Scientist: Which surface does this nanobody cover on its target, acyl carrier protein from Pseudomonadota?

The target sequence is: MNASDLDKVRGFVAGMLRDHDDHGAFSDSESLIKVGRLDSLSVVKLVTFLEGDFAVDFGEVEFDPQRLDSVNGIAAVIEEYRALH

The starting nanobody is: QVQLQESGGGLVQAGGSLRLSCAASGSTYGILWMGWYRQAPGKEREQVAGIFIDGSTNYADSVKGRFTISRDNDTVYLQMNSLKPEDTAVYYCAALTLGGLGYTRLYRYWGQGTQVTVSS

Predicted starting complex, target first:
């Protein structure tokens, strides 16, 4: 994943955290969902962002939102869908 | 467990308007987002617009300023103004829900689709 795409992901995550009055720093490897920094609605907003901005297709199947638990996890999902599609 | 029924598609001249409706039924309690995708012949399906349970909205850049999403309970509406031939597609309603044990899985449900055709 290039640096521009990664910055877009970081920026979106930071925006969601700010919407929850969470101004704490986060690293690319840091847990966001499991530790409770992002809630279920934030996960859905992340999914719609990935579909809109990165053409990720979460499609007709269920998926495990824990795959989106960090910036690195989100990046891996984007890369996986790009490789398969 | 969620059924989606679209309506309001049809044929309209460029510059015209249409209003799409999508009614959700079944286990609708867990719906966190409802919205619209569209697919034109030979193209990939794209997200058009949606509304989250907190009332915030999202729009594709290609429809901003022309399309408006709104919600009344379990029904969402897509008001489509200033329609262009490029808006011709099958429009699919979709819903994102949490489900499974402990509400730890994300599911997407689809409607059957409604055709929108914009003639020049």
């Amino acid at each position: 994943m290039n640096a521009s795409d990664l910055d877009k992901v970081r920026g979106f995550v930071a925006g969601m955290l700010r919407d929850h009055d969470d101004h704490g720093a986060f690293s690319d490897s840091e847990s966001l969902i499991k530790v409770g920094r992002l809630d279920s609605l934030s996960v859905v907003k992340l999914v719609t962002f990935l579909e809109g901005d990165f053409a990720v297709d979460f499609g007709e199947v269920e998926f495990d939102p824990q795959r989106l638990d960090s910036v690195n996890g989100i990046a891996a999902v984007i890369e996986e869908y790009r490789a398969l599609h | 467990q969620v059924q989606l029924q679209e309506s309001g598609g049809g044929l309209v001249q460029a510059g015209g308007s249409l209003r799409l409706s999508c009614a959700a039924s079944g286990s609708t309690y867990g719906i966190l987002w409802m919205g619209w995708y569209r697919q034109a012949p030979g193209k990939e399906r794209e997200q058009v617009a949606g509304i989250f349970i907190d009332g915030s909205t999202n729009y594709a850049d290609s429809v901003k300023g022309r399309f408006t999403i709104s919600r009344d309970n379990d029904t969402v509406y897509l008001q489509m103004n200033s329609l262009k031939p490029e808006d011709t597609a099958v429009y699919y309603c979709a819903a994102l829900t949490l489900g499974g044990l402990g509400y730890t899985r994300l599911y997407r449900y689809w409607g059957q689709g409604t055709q929108v055709t914009v003639s020049s």

Colleague: It covers a helical face bearing the target's L41, V44, K45, T48 and E51, and an acidic loop around F63. Numbering runs sequentially along each chain, not by an antibody scheme. Every structure and binding outcome here is computed, with nothing measured.

Scientist: What does W33V/F52E/L96S in the nanobody do to binding?

Colleague: It greatly weakens predicted binding. All three original side chains touch the target's V44, and the mutant has no reliable placement. Shrinking two and charging the third probably dismantles a hydrophobic patch.

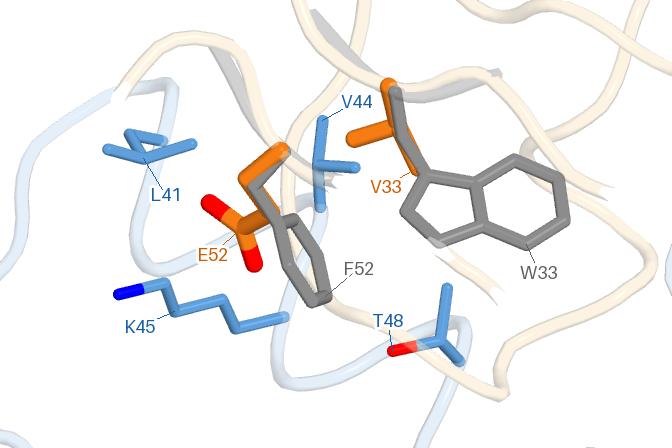
F52E and W33V overlaid on the earlier pose near target V44 and T48, with old side chains gray, new ones orange and target residues blue. These views use one predicted model apiece and draw its polar contacts as dashes; some don't hold up in repeat predictions, and the text doesn't count them.

Scientist: Suppose someone swaps in L98P/R105S. Is that an upgrade?

Colleague: No, a predicted downgrade. In CDR3, proline loses leucine's contact with target S40. Serine hydrogen-bonds to target E62 but cannot replace arginine's salt bridges to E62 and D64.

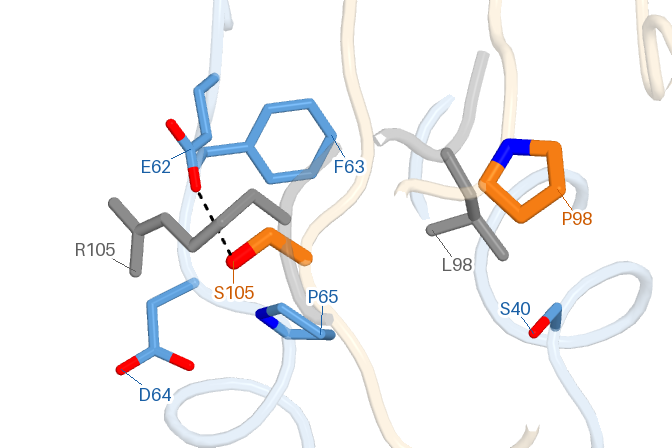
R105S and L98P with target S40, E62 and D64.

Scientist: Is F52S/D54Q predicted to be the better binder?

Colleague: No, far worse. In CDR2, F52 lies against target L41, V44, K45 and T48, while D54 pairs with K45's positive charge. Without the ring and the acid, no convincing complex emerges.

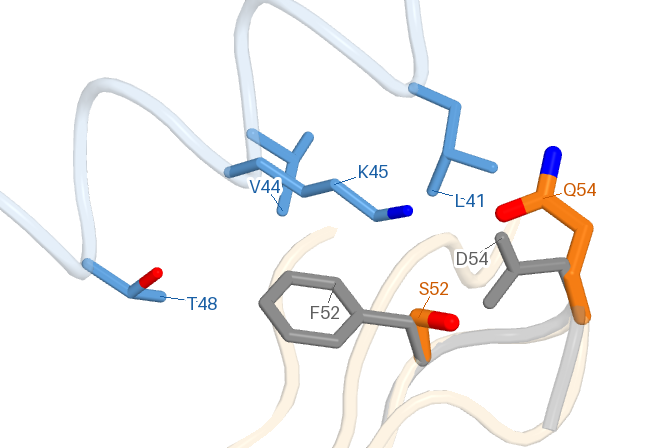
F52S and D54Q overlaid on the earlier pose near target L41, V44 and K45.

Scientist: Would W33Y/I53S be a gain or a loss?

Colleague: A predicted gain, making this the best design so far. Tyrosine in CDR1 keeps tryptophan's contacts with target V44 and T48. Serine only grazes target L41, which the binder's L32 now reaches, and framework Q47 moves its hydrogen bond from target E51 to T48's backbone. These contacts don't clearly explain the gain or single out either mutation.

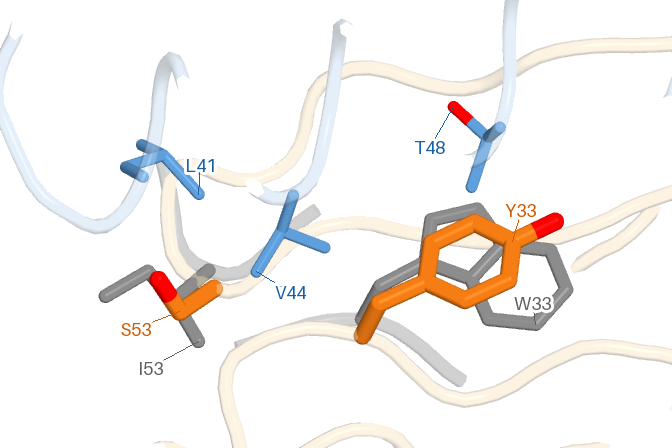
W33Y and I53S with target L41, V44 and T48.

Scientist: If that design acquires Y33N/F52W/R105K, which way does binding move?

Colleague: Sharply downward, in the prediction. Tryptophan keeps F52's contacts, but asparagine lets go of target V44 and T48, and lysine trades the salt bridges for a hydrogen bond to target E60's backbone. The nanobody shifts, losing hydrogen bonds from its Y37 and Q47.

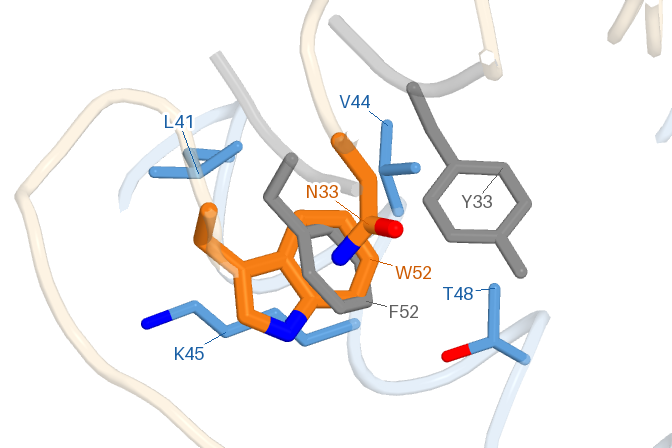
F52W and Y33N with target L41, V44 and T48.

Scientist: What does N58L/L96W/Y103F do?

Colleague: It strengthens predicted binding, so all three mutations join the best design so far. Where L96 touches only target V44, tryptophan's broad ring also reaches V47, F58 and F63, linking helix and loop. The binder's position 58 still just brushes target T48, and 103 still lacks a consistent contact. The added hydrophobic packing is a plausible explanation, though no mutant isolates it.

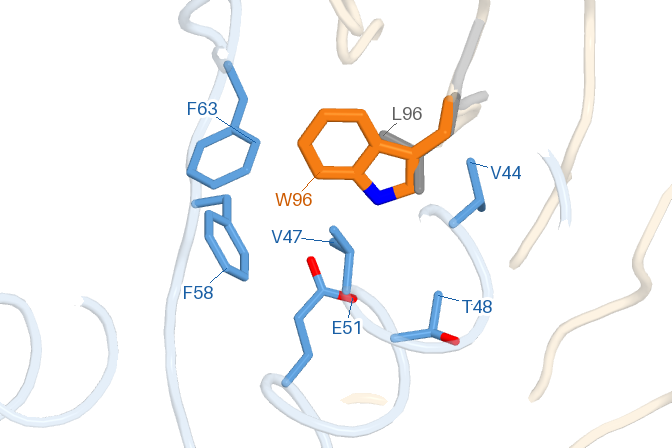
L96W with target V44, V47, F58 and F63.

Scientist: Would swapping in L32I/W96S upgrade that design?

Colleague: No, it is a large predicted downgrade. Isoleucine keeps target V44 but loses S40 and L41, while small, polar serine gives up nearly all of tryptophan's packing.

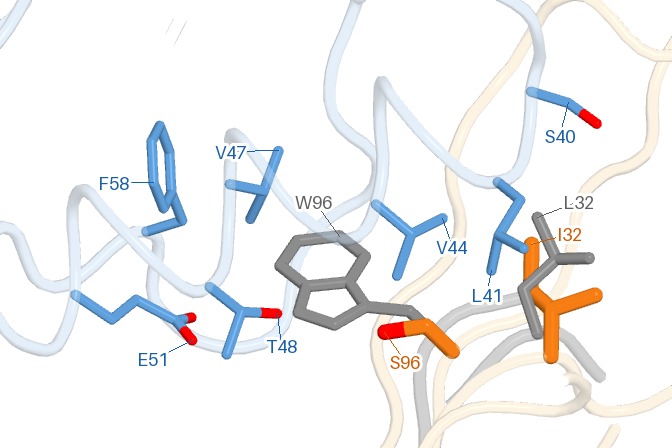
W96S and L32I with target L41, V44, V47 and F58.

Scientist: Is L98Y/R105K/L106V predicted to bind better?

Colleague: No, worse. Tyrosine settles against target S40, but valine loses the backbone hydrogen bond to target F63, and lysine makes no lasting contact. Charge alone may not replace arginine's reach and forked tip.

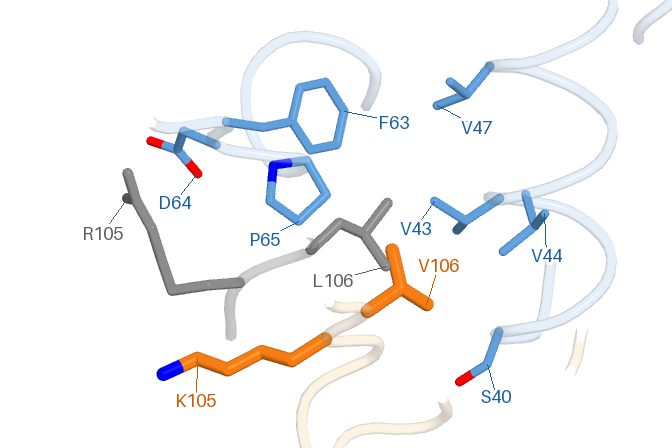
L106V and R105K with target V44, F63 and D64.

Scientist: Is D54H/R105L/L106Y a gain or a loss?

Colleague: A predicted loss. Tyrosine spreads across target S40, V43, V44, F63 and P65, and the binder's R108 gains a salt bridge to target D57. However, histidine offers target K45 only a hydrogen bond, and leucine cannot pair with E62 or D64. The lost charge pairs may outweigh the additions.

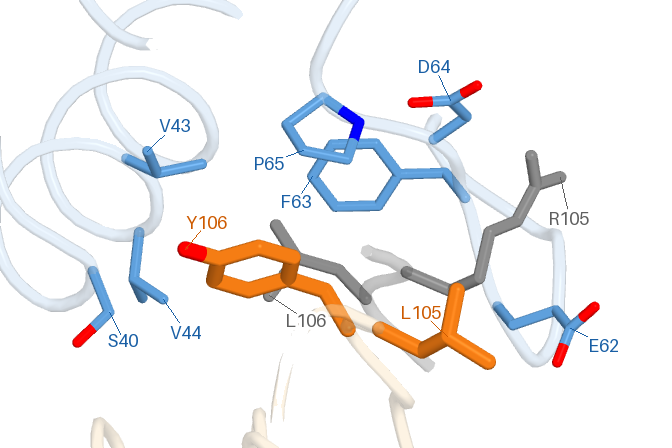
L106Y and R105L with target V43, E62, F63 and D64.

Scientist: Where would binding go with F52S/W96T/Y107K?

Colleague: Far downward, by prediction, with no dependable pose. Both rings at 52 and 96 leave target V44, and the tyrosine that hydrogen-bonds to target E62 goes too. Serine and threonine probably cover too little hydrophobic surface.

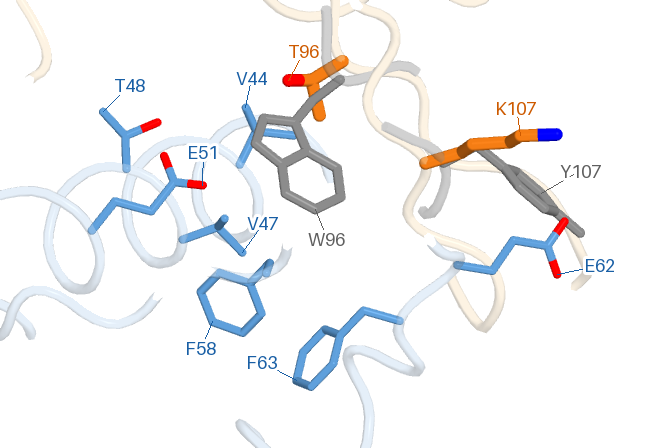
W96T and Y107K with target V44, F58, E62 and F63.

Scientist: What does F52D/S53W do to binding?

Colleague: It severely weakens predicted binding, leaving the placement uncertain. Aspartate puts a charge where phenylalanine covers target L41 and V44. Tryptophan next door, replacing a serine that hardly reaches L41, apparently cannot compensate.

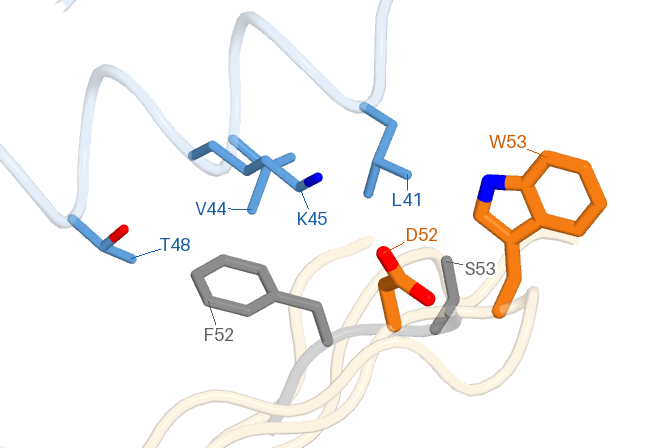
F52D and S53W with target L41, V44 and K45.

Scientist: Suppose Y33T/L106K/Y107N goes in. An upgrade?

Colleague: No, a steep predicted downgrade, without a trustworthy pose. Y33 and L106 normally touch target V44, and Y107 holds target E62. Losing two rings and putting a charge beside valine could both hurt.

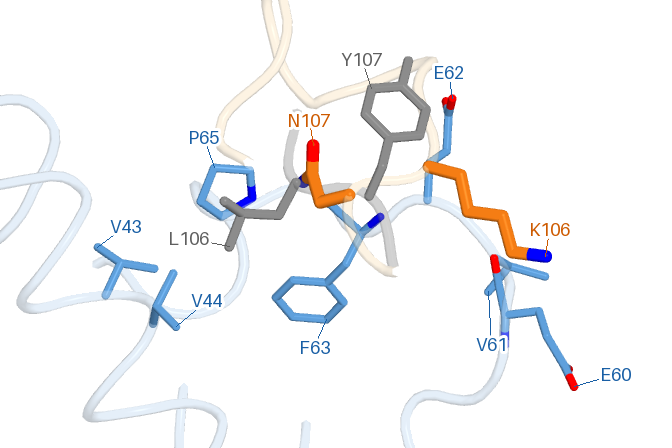
L106K and Y107N overlaid on the earlier pose near target V44, E62 and F63.

Scientist: Is Y33W/W96L/L98P predicted to be the better binder?

Colleague: No, much worse. Tryptophan at 33 still meets target V44 and T48, but leucine at 96 gives up V47, F58 and F63. Proline loses a faint touch on target S40 and might also constrain CDR3.

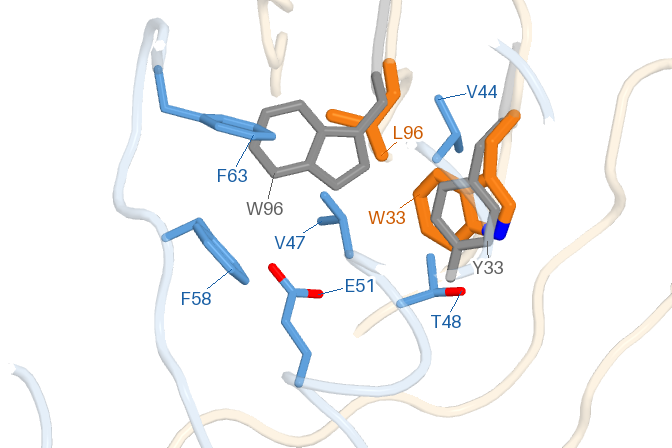
W96L and Y33W with target V44, T48, F58 and F63.

Scientist: Would L32K/W96L be a gain or a loss?

Colleague: A computed loss. Lysine keeps target V44 but drops S40 and L41. Leucine reaches target V44 and V47 yet misses both loop phenylalanines, again suggesting that size matters at 96.

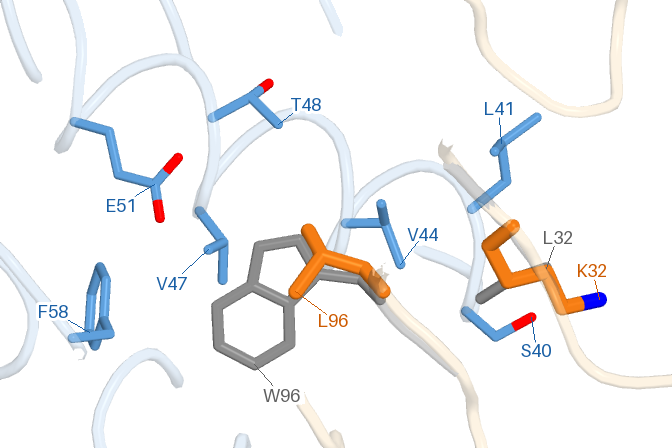
W96L and L32K with target L41, V44, V47 and F58.

Scientist: If the best design so far acquires Y33D/D54V/S56Q, where does binding head?

Colleague: It is expected to fall a long way, and no clear pose forms. An acid replaces the ring on target V44 and T48, while the binder loses D54 and S56, both polar partners of target K45.

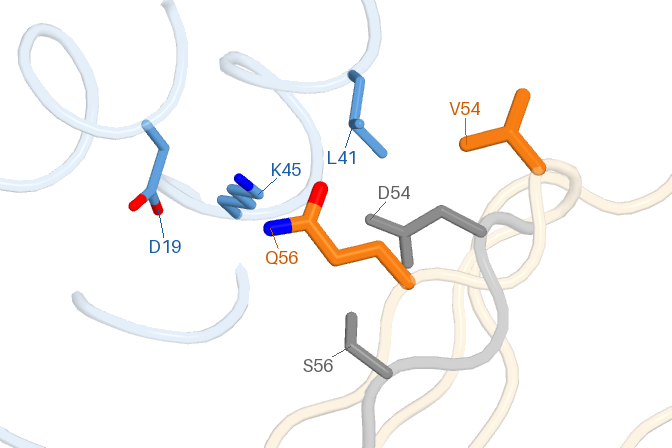
S56Q and D54V with target D19, L41 and K45.

Scientist: What does L106I/R108Q do?

Colleague: Nothing notable; predicted binding holds steady, and the mutations are not kept. Isoleucine touches target S40, V43, V44 and F63 but loses the backbone hydrogen bond. Glutamine turns the salt bridge with target E51 into a hydrogen bond, and the binder's R105 loses its bridge to E62. Broader packing may offset those losses.

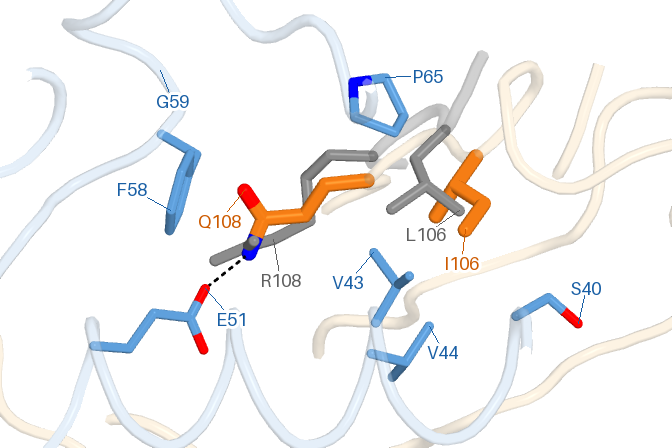
L106I and R108Q with target V43, V44 and E51.

Scientist: Would swapping in Y33K/F52A/S56K be an upgrade?

Colleague: No, a major predicted downgrade, with no credible placement. Two rings disappear from target V44 and T48, and lysine at 56 may repel target K45, to which serine hydrogen-bonds.

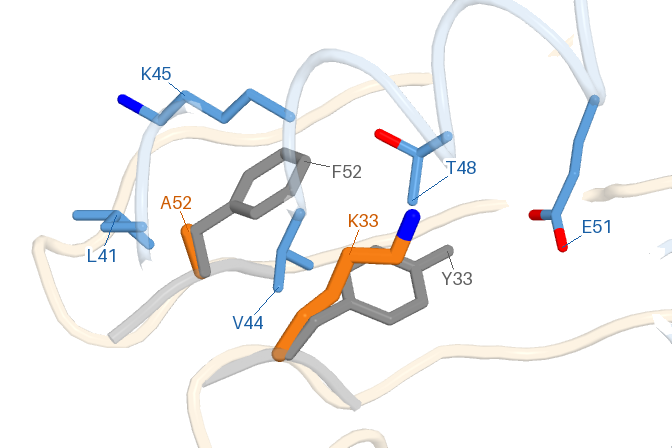
F52A and Y33K overlaid on the earlier pose near target V44, K45 and T48.

Scientist: Is L106I/Y107H predicted to bind better?

Colleague: No, comparably, so it is not carried forward. Isoleucine adds packing against target V43 and F63 and keeps the backbone hydrogen bond. Histidine touches target V61 and E62 but loses tyrosine's hydrogen bond. These similar side chains seem tolerated.

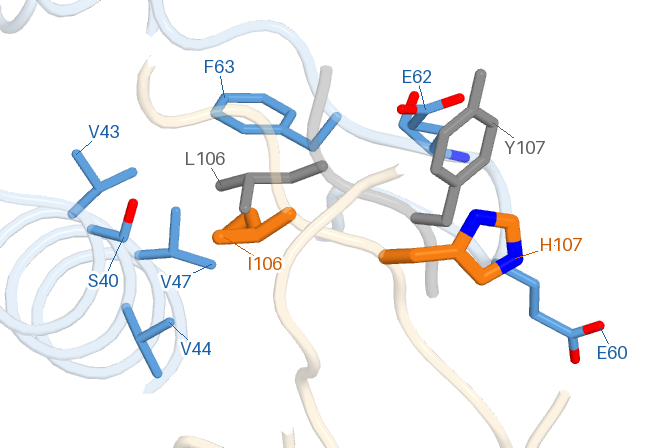
L106I and Y107H with target V43, E62 and F63.

Scientist: Is D54I/Y107K a gain or a loss?

Colleague: A large predicted loss. Isoleucine still touches target L41, and lysine target E62. But target K45 loses its bonds to the binder's positions 54 and 56, and E62 loses tyrosine's hydrogen bond, suggesting that packing alone is insufficient.

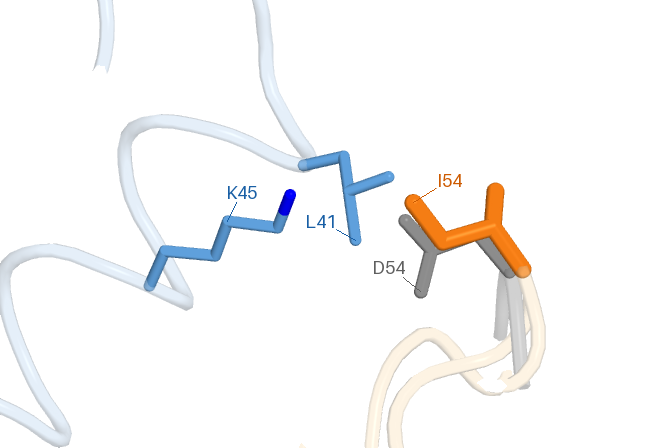
D54I with target L41 and K45.

Scientist: Which design comes out best overall?

Colleague: The one carrying W33Y/I53S/N58L/L96W/Y103F, predicted to bind far better than the start, with a confidently modelled interface.

Its sequence is: QVQLQESGGGLVQAGGSLRLSCAASGSTYGILYMGWYRQAPGKEREQVAGIFSDGSTLYADSVKGRFTISRDNDTVYLQMNSLKPEDTAVYYCAAWTLGGLGFTRLYRYWGQGTQVTVSS

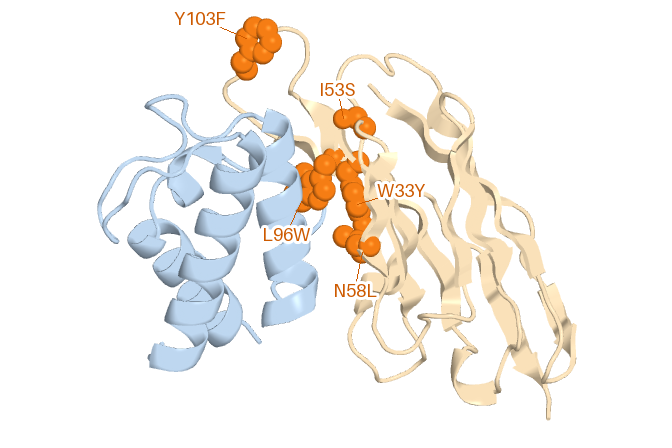
The final complex, with the target pale blue, the binder pale orange and side chains that differ from the start as orange spheres.

Scientist: So what does this target want from a binder?

Colleague: The mutations come in groups, so individual roles are inferred. The predictions favor a hydrophobic cluster around target V44: the binder's L32, aromatic Y33 and F52, leucine or isoleucine at 106, and a large W96 reaching the loop phenylalanines. Around it, they favor matched polar partners: D54 and S56 for target K45, R105 for target E62 and D64, and tyrosine or histidine at 107 beside E62. They disfavor small or charged replacements in the cluster, lysine at 105 or 107, and giving up the charge pairs at 54 and 105 for hydrophobic side chains.